Mutational analysis of an antibody Fv designed against CheW

The target is the chemotaxis protein CheW.

Target sequence: MSTQLVLFKVNNEVFAISINHVNIIEKISDIYKVPDTPVYIEGLINLRGKVHTVFNLRKKFGYQPIDFDDNTRIIILNHESMVGLLVDEVFEIFSTEDSGIKPAPDLISGLSGKFFSGVVEKDGKIVLILDLDKLFEK

Starting Fv: VH: QVQLVQSGAEVKKPGASVKVSCKASGYNFTSKFMHWVRQAPGQGLEWMGRISPDAGAAKYAPRLQDRVTMTRDTSTSTVYMELSSLRSEDTAVYYCARFNGFEGLDYWGQGTTVTVSS VL: DVVMTQSPLSLPVTLGQPASISCKSSQSLLDLNLDNALHWFQQRPGQSPRRLIYKASDRASGVPDRFSGSGSGTDFTLKISRVEAEDVGVYYCMQTDQLPYTFGQGTRLEIK

All structures and effects described here come from comparing predicted complexes, and none is measured. Numbering is sequential along each chain, with H: and L: marking the Fv's heavy and light chains and no prefix on target residues.

The first step is H:A57->T in CDR-H2. The starting Fv has no reliable placement on CheW, so no contacts can be assigned to the alanine. With H:A57->T in place, predicted binding rises. The threonine rests against N20, and its larger, branched side chain probably offers a surface that a methyl group cannot. This variant becomes the reference, the best design so far, on which the next mutation is made.

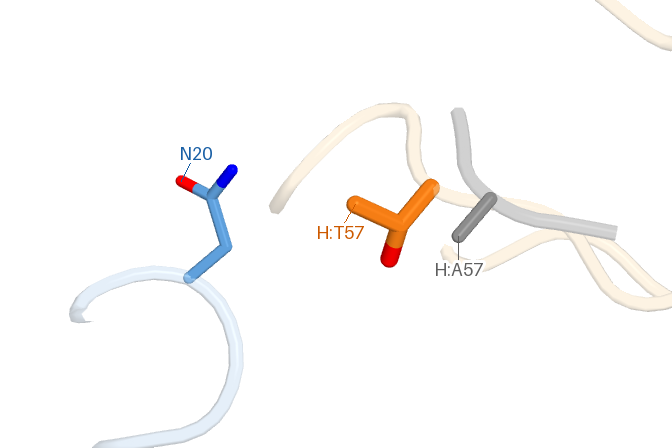
H:A57->T beside N20, with the old side chain in gray, the new one in orange and the target residue in blue. Throughout, dashed lines are the polar contacts of just the one model drawn; the text goes by what most predictions agree on, which may be fewer bonds.

The next step combines L:L30->Y/L:L99->I. In CDR-L1, L:L30 makes a backbone hydrogen bond to K138, while L:L99 in CDR-L3 lies against D133. The sequence containing both mutations is predicted to bind much more loosely. The complex no longer has a dependable geometry, and the pair is dropped. The bulky ring or the altered branching could be responsible, but their effects cannot be separated.

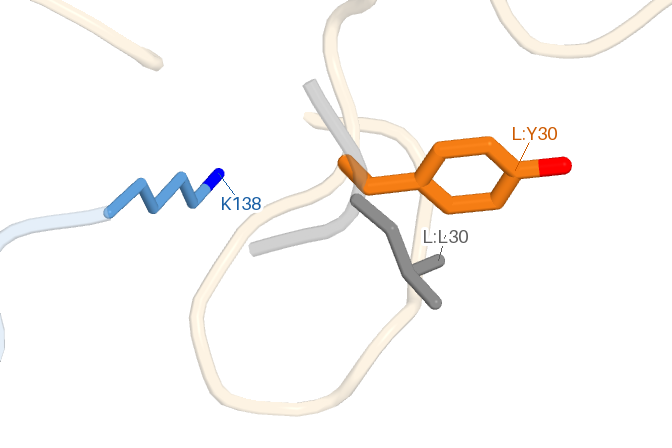
L:L30->Y with target residue K138.

L:T96->S removes a methyl group from a CDR-L3 residue that has no persistent contact with CheW. Applied to this binder, it is predicted to be detrimental to binding. The serine likewise has no regular partner, although L:L34 now touches L44. These contacts do not explain the decline, and the threonine stays.

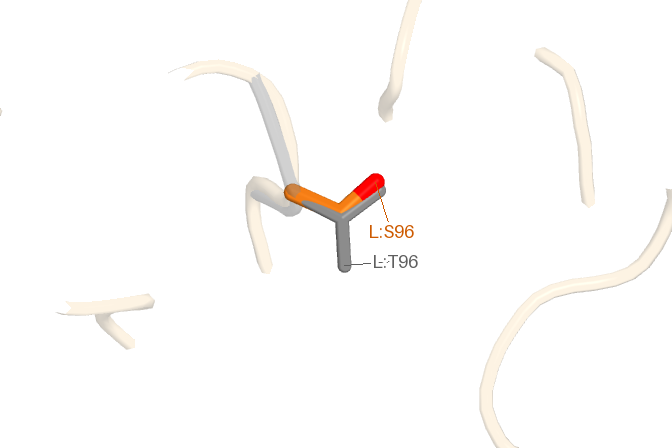
L:T96->S, with no target residue near enough to be drawn.

H:D54->K reverses the charge of a CDR-H2 residue that only grazes N78. The mutation appears to improve modelled binding. The lysine forms a hydrogen bond to N23, plausibly because its longer side chain reaches a surface that aspartate cannot. The light chain also adjusts: L:L32 meets V83 and L:N33 gains a hydrogen bond to T53, while L:N33 leaves S81 and L:Q98 no longer rests on K138. The lysine is carried forward.

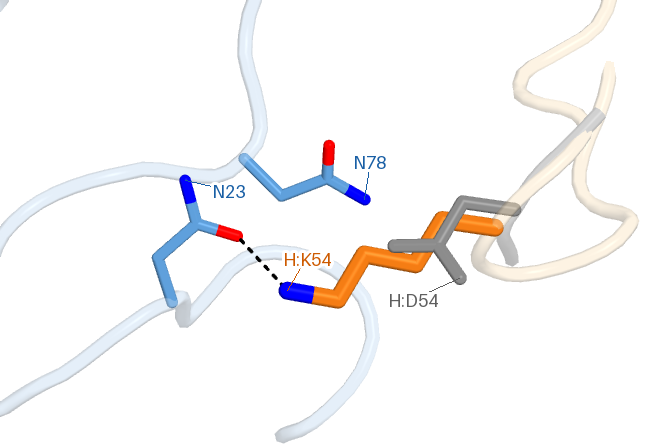
H:D54->K with target residues N23 and N78.

In CDR-L3, L:Y101->V replaces a tyrosine that is hydrogen-bonded to E80. The prediction flags this variant as probably far looser than the reference. Valine makes no lasting contact with CheW, which suggests that this position needs a long side chain able to donate a hydrogen bond to the carboxylate. The reference is unchanged.

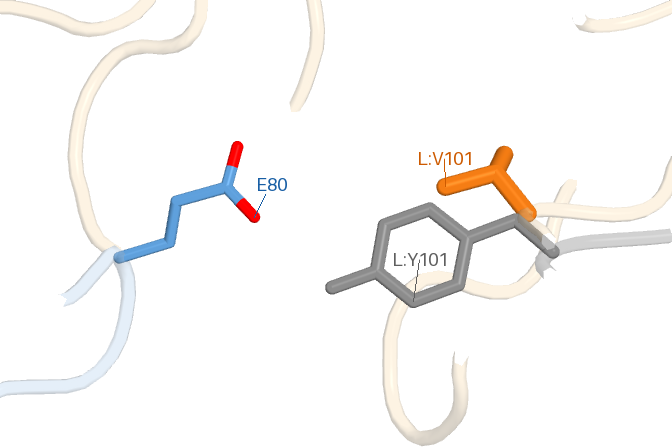
L:Y101->V with target residue E80.

L:D97->G, in the same loop, removes an aspartate that forms a salt bridge with K138. With the glycine in place, computed binding falls sharply. The Fv can no longer be placed with confidence. Loss of the charge pair is a likely cause, perhaps compounded by a more flexible backbone, and the aspartate is retained.

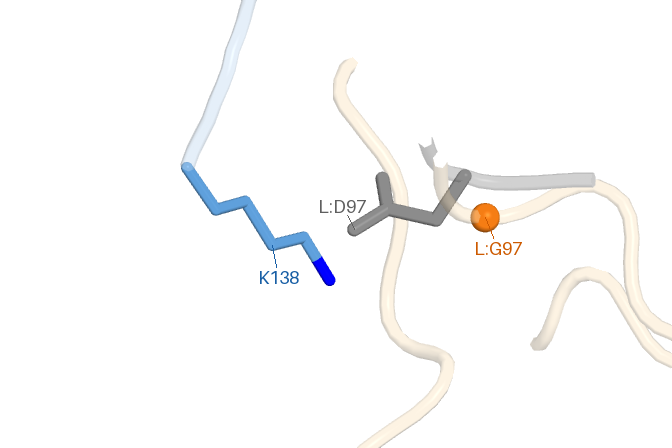
L:D97->G with target residue K138.

L:N33->Y alters a CDR-L1 asparagine that hydrogen-bonds to T53 and to the backbone of M82, and also lies against M82. The sequence containing the tyrosine is expected to bind far more loosely. No well-defined complex emerges. A large ring probably cannot fit where the compact amide makes its polar contacts, and the mutation is discarded.

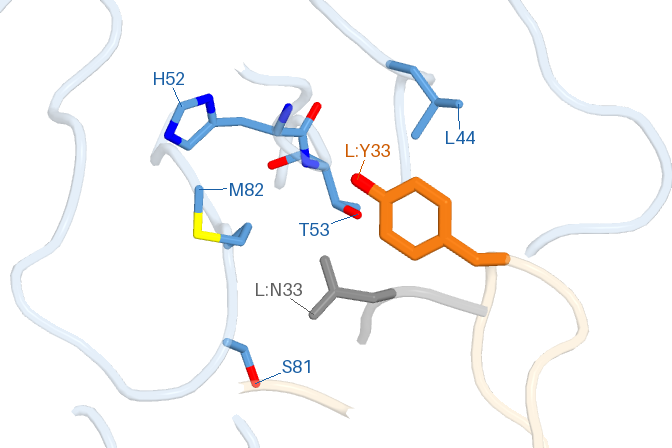
L:N33->Y laid onto the reference pose, with L44, H52, T53, S81 and M82.

H:F99->H changes a CDR-H3 phenylalanine that rests on E80. In this binder, the mutation is predicted to be strongly detrimental. The placement of the Fv becomes uncertain, so no contacts can be read for the histidine. Its smaller, more polar ring may fill the space beside E80 less well. Phenylalanine is kept.

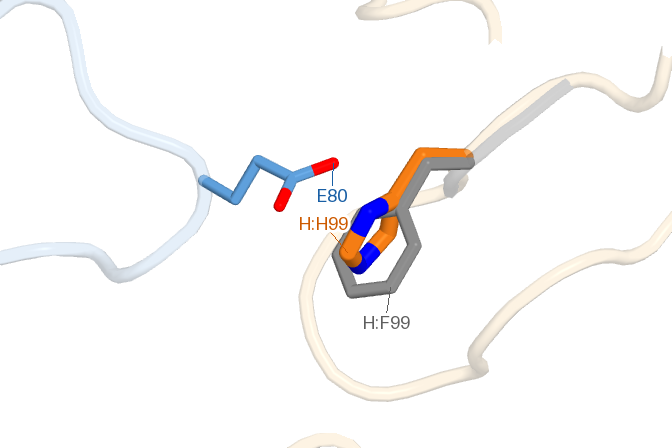
H:F99->H laid onto the reference pose, with E80.

L:N33->V returns to the asparagine that engages T53 and M82. This mutation appears to impair predicted binding severely. The model again yields no trustworthy arrangement, and the asparagine remains. Valine is close to asparagine in size, but its side chain cannot form hydrogen bonds. Taken with the tyrosine result, this suggests that the site depends on the amide's chemistry as well as its size.

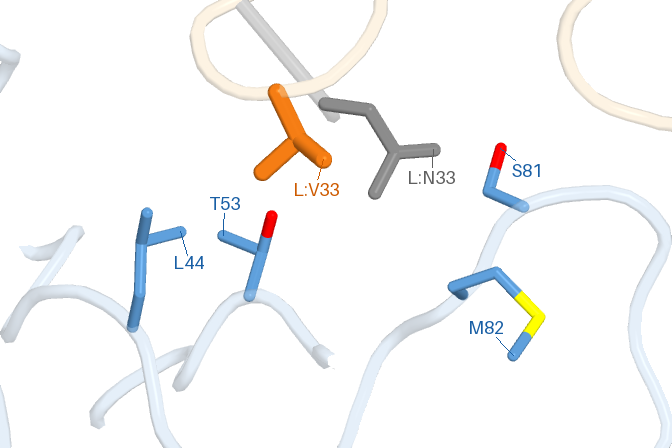
L:N33->V laid onto the reference pose, with L44, T53, S81 and M82.

H:S52->F replaces a CDR-H2 serine that is hydrogen-bonded to N78. The prediction marks it as probably tighter than the reference. The ring lies against both H21 and N78, and this broader contact seems to outweigh the lost hydrogen bond. Nearby, H:K54 exchanges its bond to N23 for contact with N20, which H:T57 gives up. H:K59 gains a salt bridge with D131, and L:Q98 returns to K138. This variant becomes the reference.

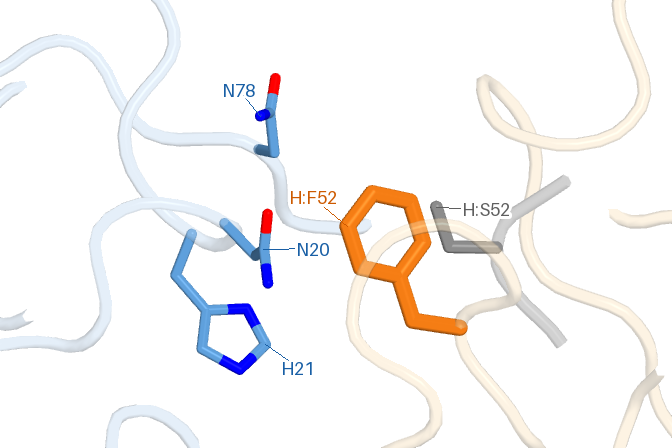
H:S52->F with target residues N20, H21 and N78.

The following step is L:L34->F/L:Y101->R. The CDR-L1 leucine touches V34 and T37, and the CDR-L3 tyrosine hydrogen-bonds to E80. With both mutations in place, predicted binding rises. L:F34 keeps the leucine's partners and extends to L44, while L:R101 forms a salt bridge with E80. Elsewhere, H:A55 meets H21 and L:L32 loses contact with F55. Fuller coverage of a largely nonpolar patch and a charged partner for E80 are both plausible gains, but neither mutation is tested alone. Both enter the reference.

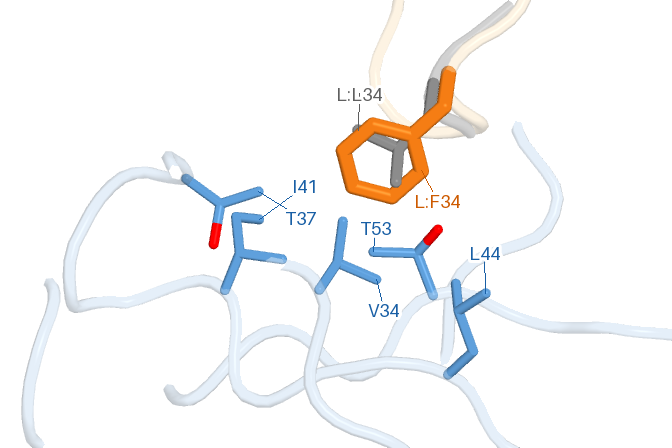
L:L34->F with target residues V34, T37, I41, L44 and T53.

H:F99->H/L:Q98->W changes the phenylalanine beside E80 together with a CDR-L3 glutamine that lies along K138 and hydrogen-bonds to its backbone. The sequence containing this pair is computed to bind much more loosely. The histidine touches E80 and even hydrogen-bonds to it. The tryptophan stays against K138 but lacks the backbone bond, and L:L32 separates from V83. These losses may contribute, but the histidine alone is unfavorable on an earlier reference, so the decline cannot be assigned to the tryptophan. Neither is kept.

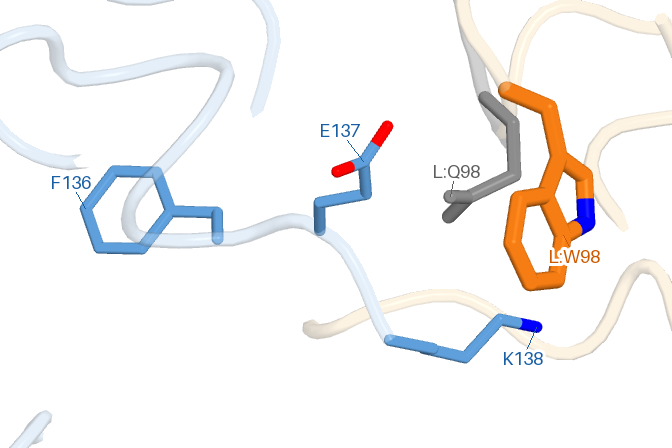
L:Q98->W with target residues F136, E137 and K138.

L:L30->W/L:N33->S alters the CDR-L1 leucine whose backbone bonds to K138 and the asparagine that engages T53 and M82. Applied together, the mutations are predicted to be highly detrimental to binding. The tryptophan preserves the backbone bond and L:F34 gains contact with I41, but the serine only skims T53 and M82. It is probably too short to replace the amide, in keeping with the other variants at this position, although a cost from the tryptophan is not excluded. The reference stands.

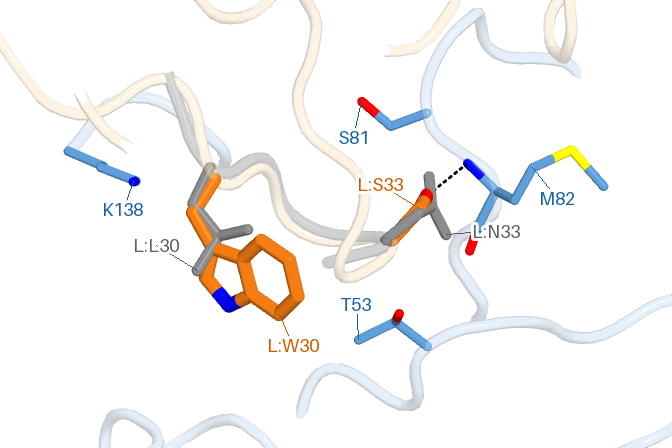
L:L30->W/L:N33->S with target residues T53, S81, M82 and K138.

L:L32->K places a charge at a CDR-L1 position that sits against V83 and F136 and makes a backbone hydrogen bond to T53. The mutation appears to impair modelled binding greatly. Lysine retains the backbone bond and the F136 contact but loses V83, and H:K59 loses its salt bridge with D133. This nonpolar surface probably suits a branched hydrocarbon better than a charged chain, and the leucine stays.

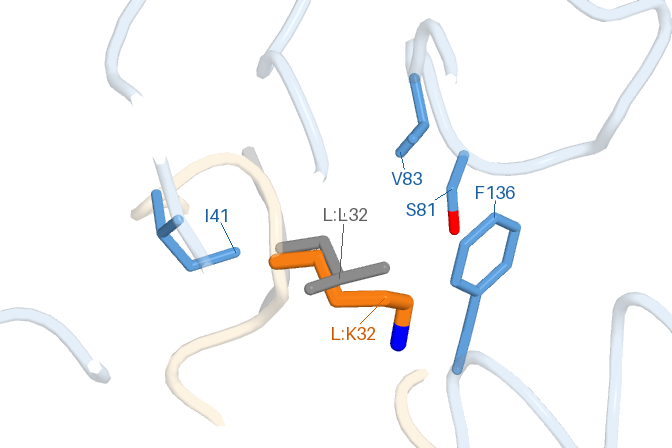
L:L32->K with target residues I41, S81, V83 and F136.

L:S28->I enlarges a CDR-L1 serine that makes a backbone hydrogen bond to K138. The prediction flags it as probably much looser than the reference. That bond survives, but L:Q98 loses both its hydrogen bond and its packing with K138, and the salt bridge from H:K59 to D133 disappears. The cost therefore seems indirect, perhaps because the bulkier side chain disturbs neighboring loops. Serine is retained.

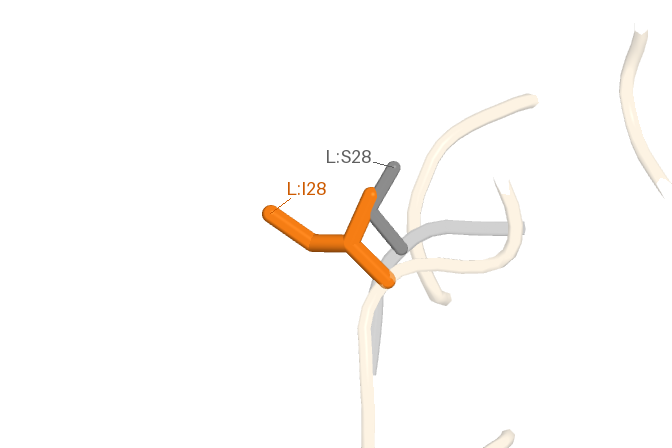
L:S28->I, with no target residue near enough to be drawn.

H:K54->T shortens the CDR-H2 lysine that now rests on N20. With the threonine in place, predicted binding falls steeply. It scarcely reaches N20, and the Fv shifts on the target. H:A55 and H:T57 lose their respective packing and hydrogen bond with H21, and H:K59 loses its salt bridge with D133. As with aspartate, a short side chain seems unable to hold this loop in position, though charge may also matter. The mutation is not adopted.

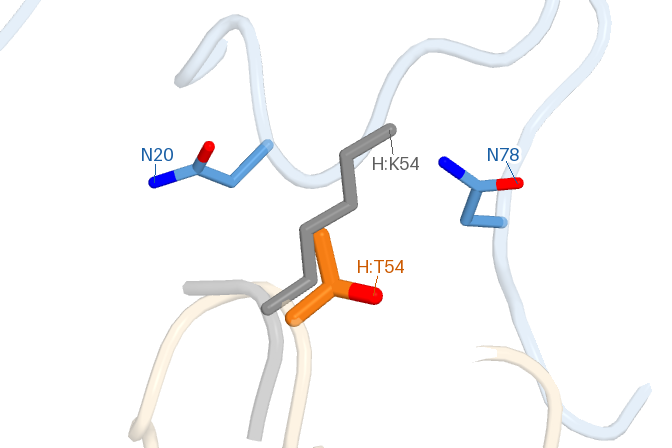
H:K54->T with target residues N20 and N78.

The best design overall carries H:S52->F/H:D54->K/H:A57->T/L:L34->F/L:Y101->R. It is predicted to bind far better than the starting Fv, and its interface is modelled with confidence.

Final Fv: VH: QVQLVQSGAEVKKPGASVKVSCKASGYNFTSKFMHWVRQAPGQGLEWMGRIFPKAGTAKYAPRLQDRVTMTRDTSTSTVYMELSSLRSEDTAVYYCARFNGFEGLDYWGQGTTVTVSS VL: DVVMTQSPLSLPVTLGQPASISCKSSQSLLDLNFDNALHWFQQRPGQSPRRLIYKASDRASGVPDRFSGSGSGTDFTLKISRVEAEDVGVYYCMQTDQLPRTFGQGTRLEIK

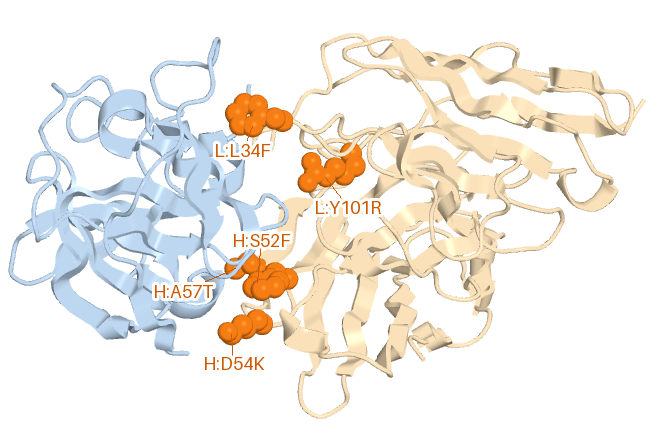
The whole final complex, with CheW in pale blue, the Fv in pale orange and the side chains that differ from the start as orange spheres.

The predictions favor a binder that matches the charges of this CheW surface. E80 pairs with H:R50 and L:R101, hydrogen-bonds to H:H35 and is flanked by the rings of H:F33 and H:F99. H:K59 bridges to D131 and D133, the latter also met by H:R50 and L:L99. K138 calls for an acidic side chain at L:D97, supported by L:Q98 and by backbone bonds from L:S28 and L:L30.

Around these charges, the models favor close packing. The surface formed by N20, H21 and N78 suits an aromatic ring at H:F52, a long basic side chain at H:K54 and a small hydroxyl-bearing one at H:T57. CDR-L1 does best with hydrophobic residues at L:L32 and L:F34, on either side of the compact amide of L:N33, while H:F102 covers S81 and M82.

The predictions disfavor replacing that amide, removing the charge of L:D97, adding a charge at L:L32, putting histidine at H:F99, or placing short side chains at H:K54 or L:R101. They also argue for caution at L:S28 and L:T96, where mutations lower predicted binding even though no direct contact of the mutated residue is lost.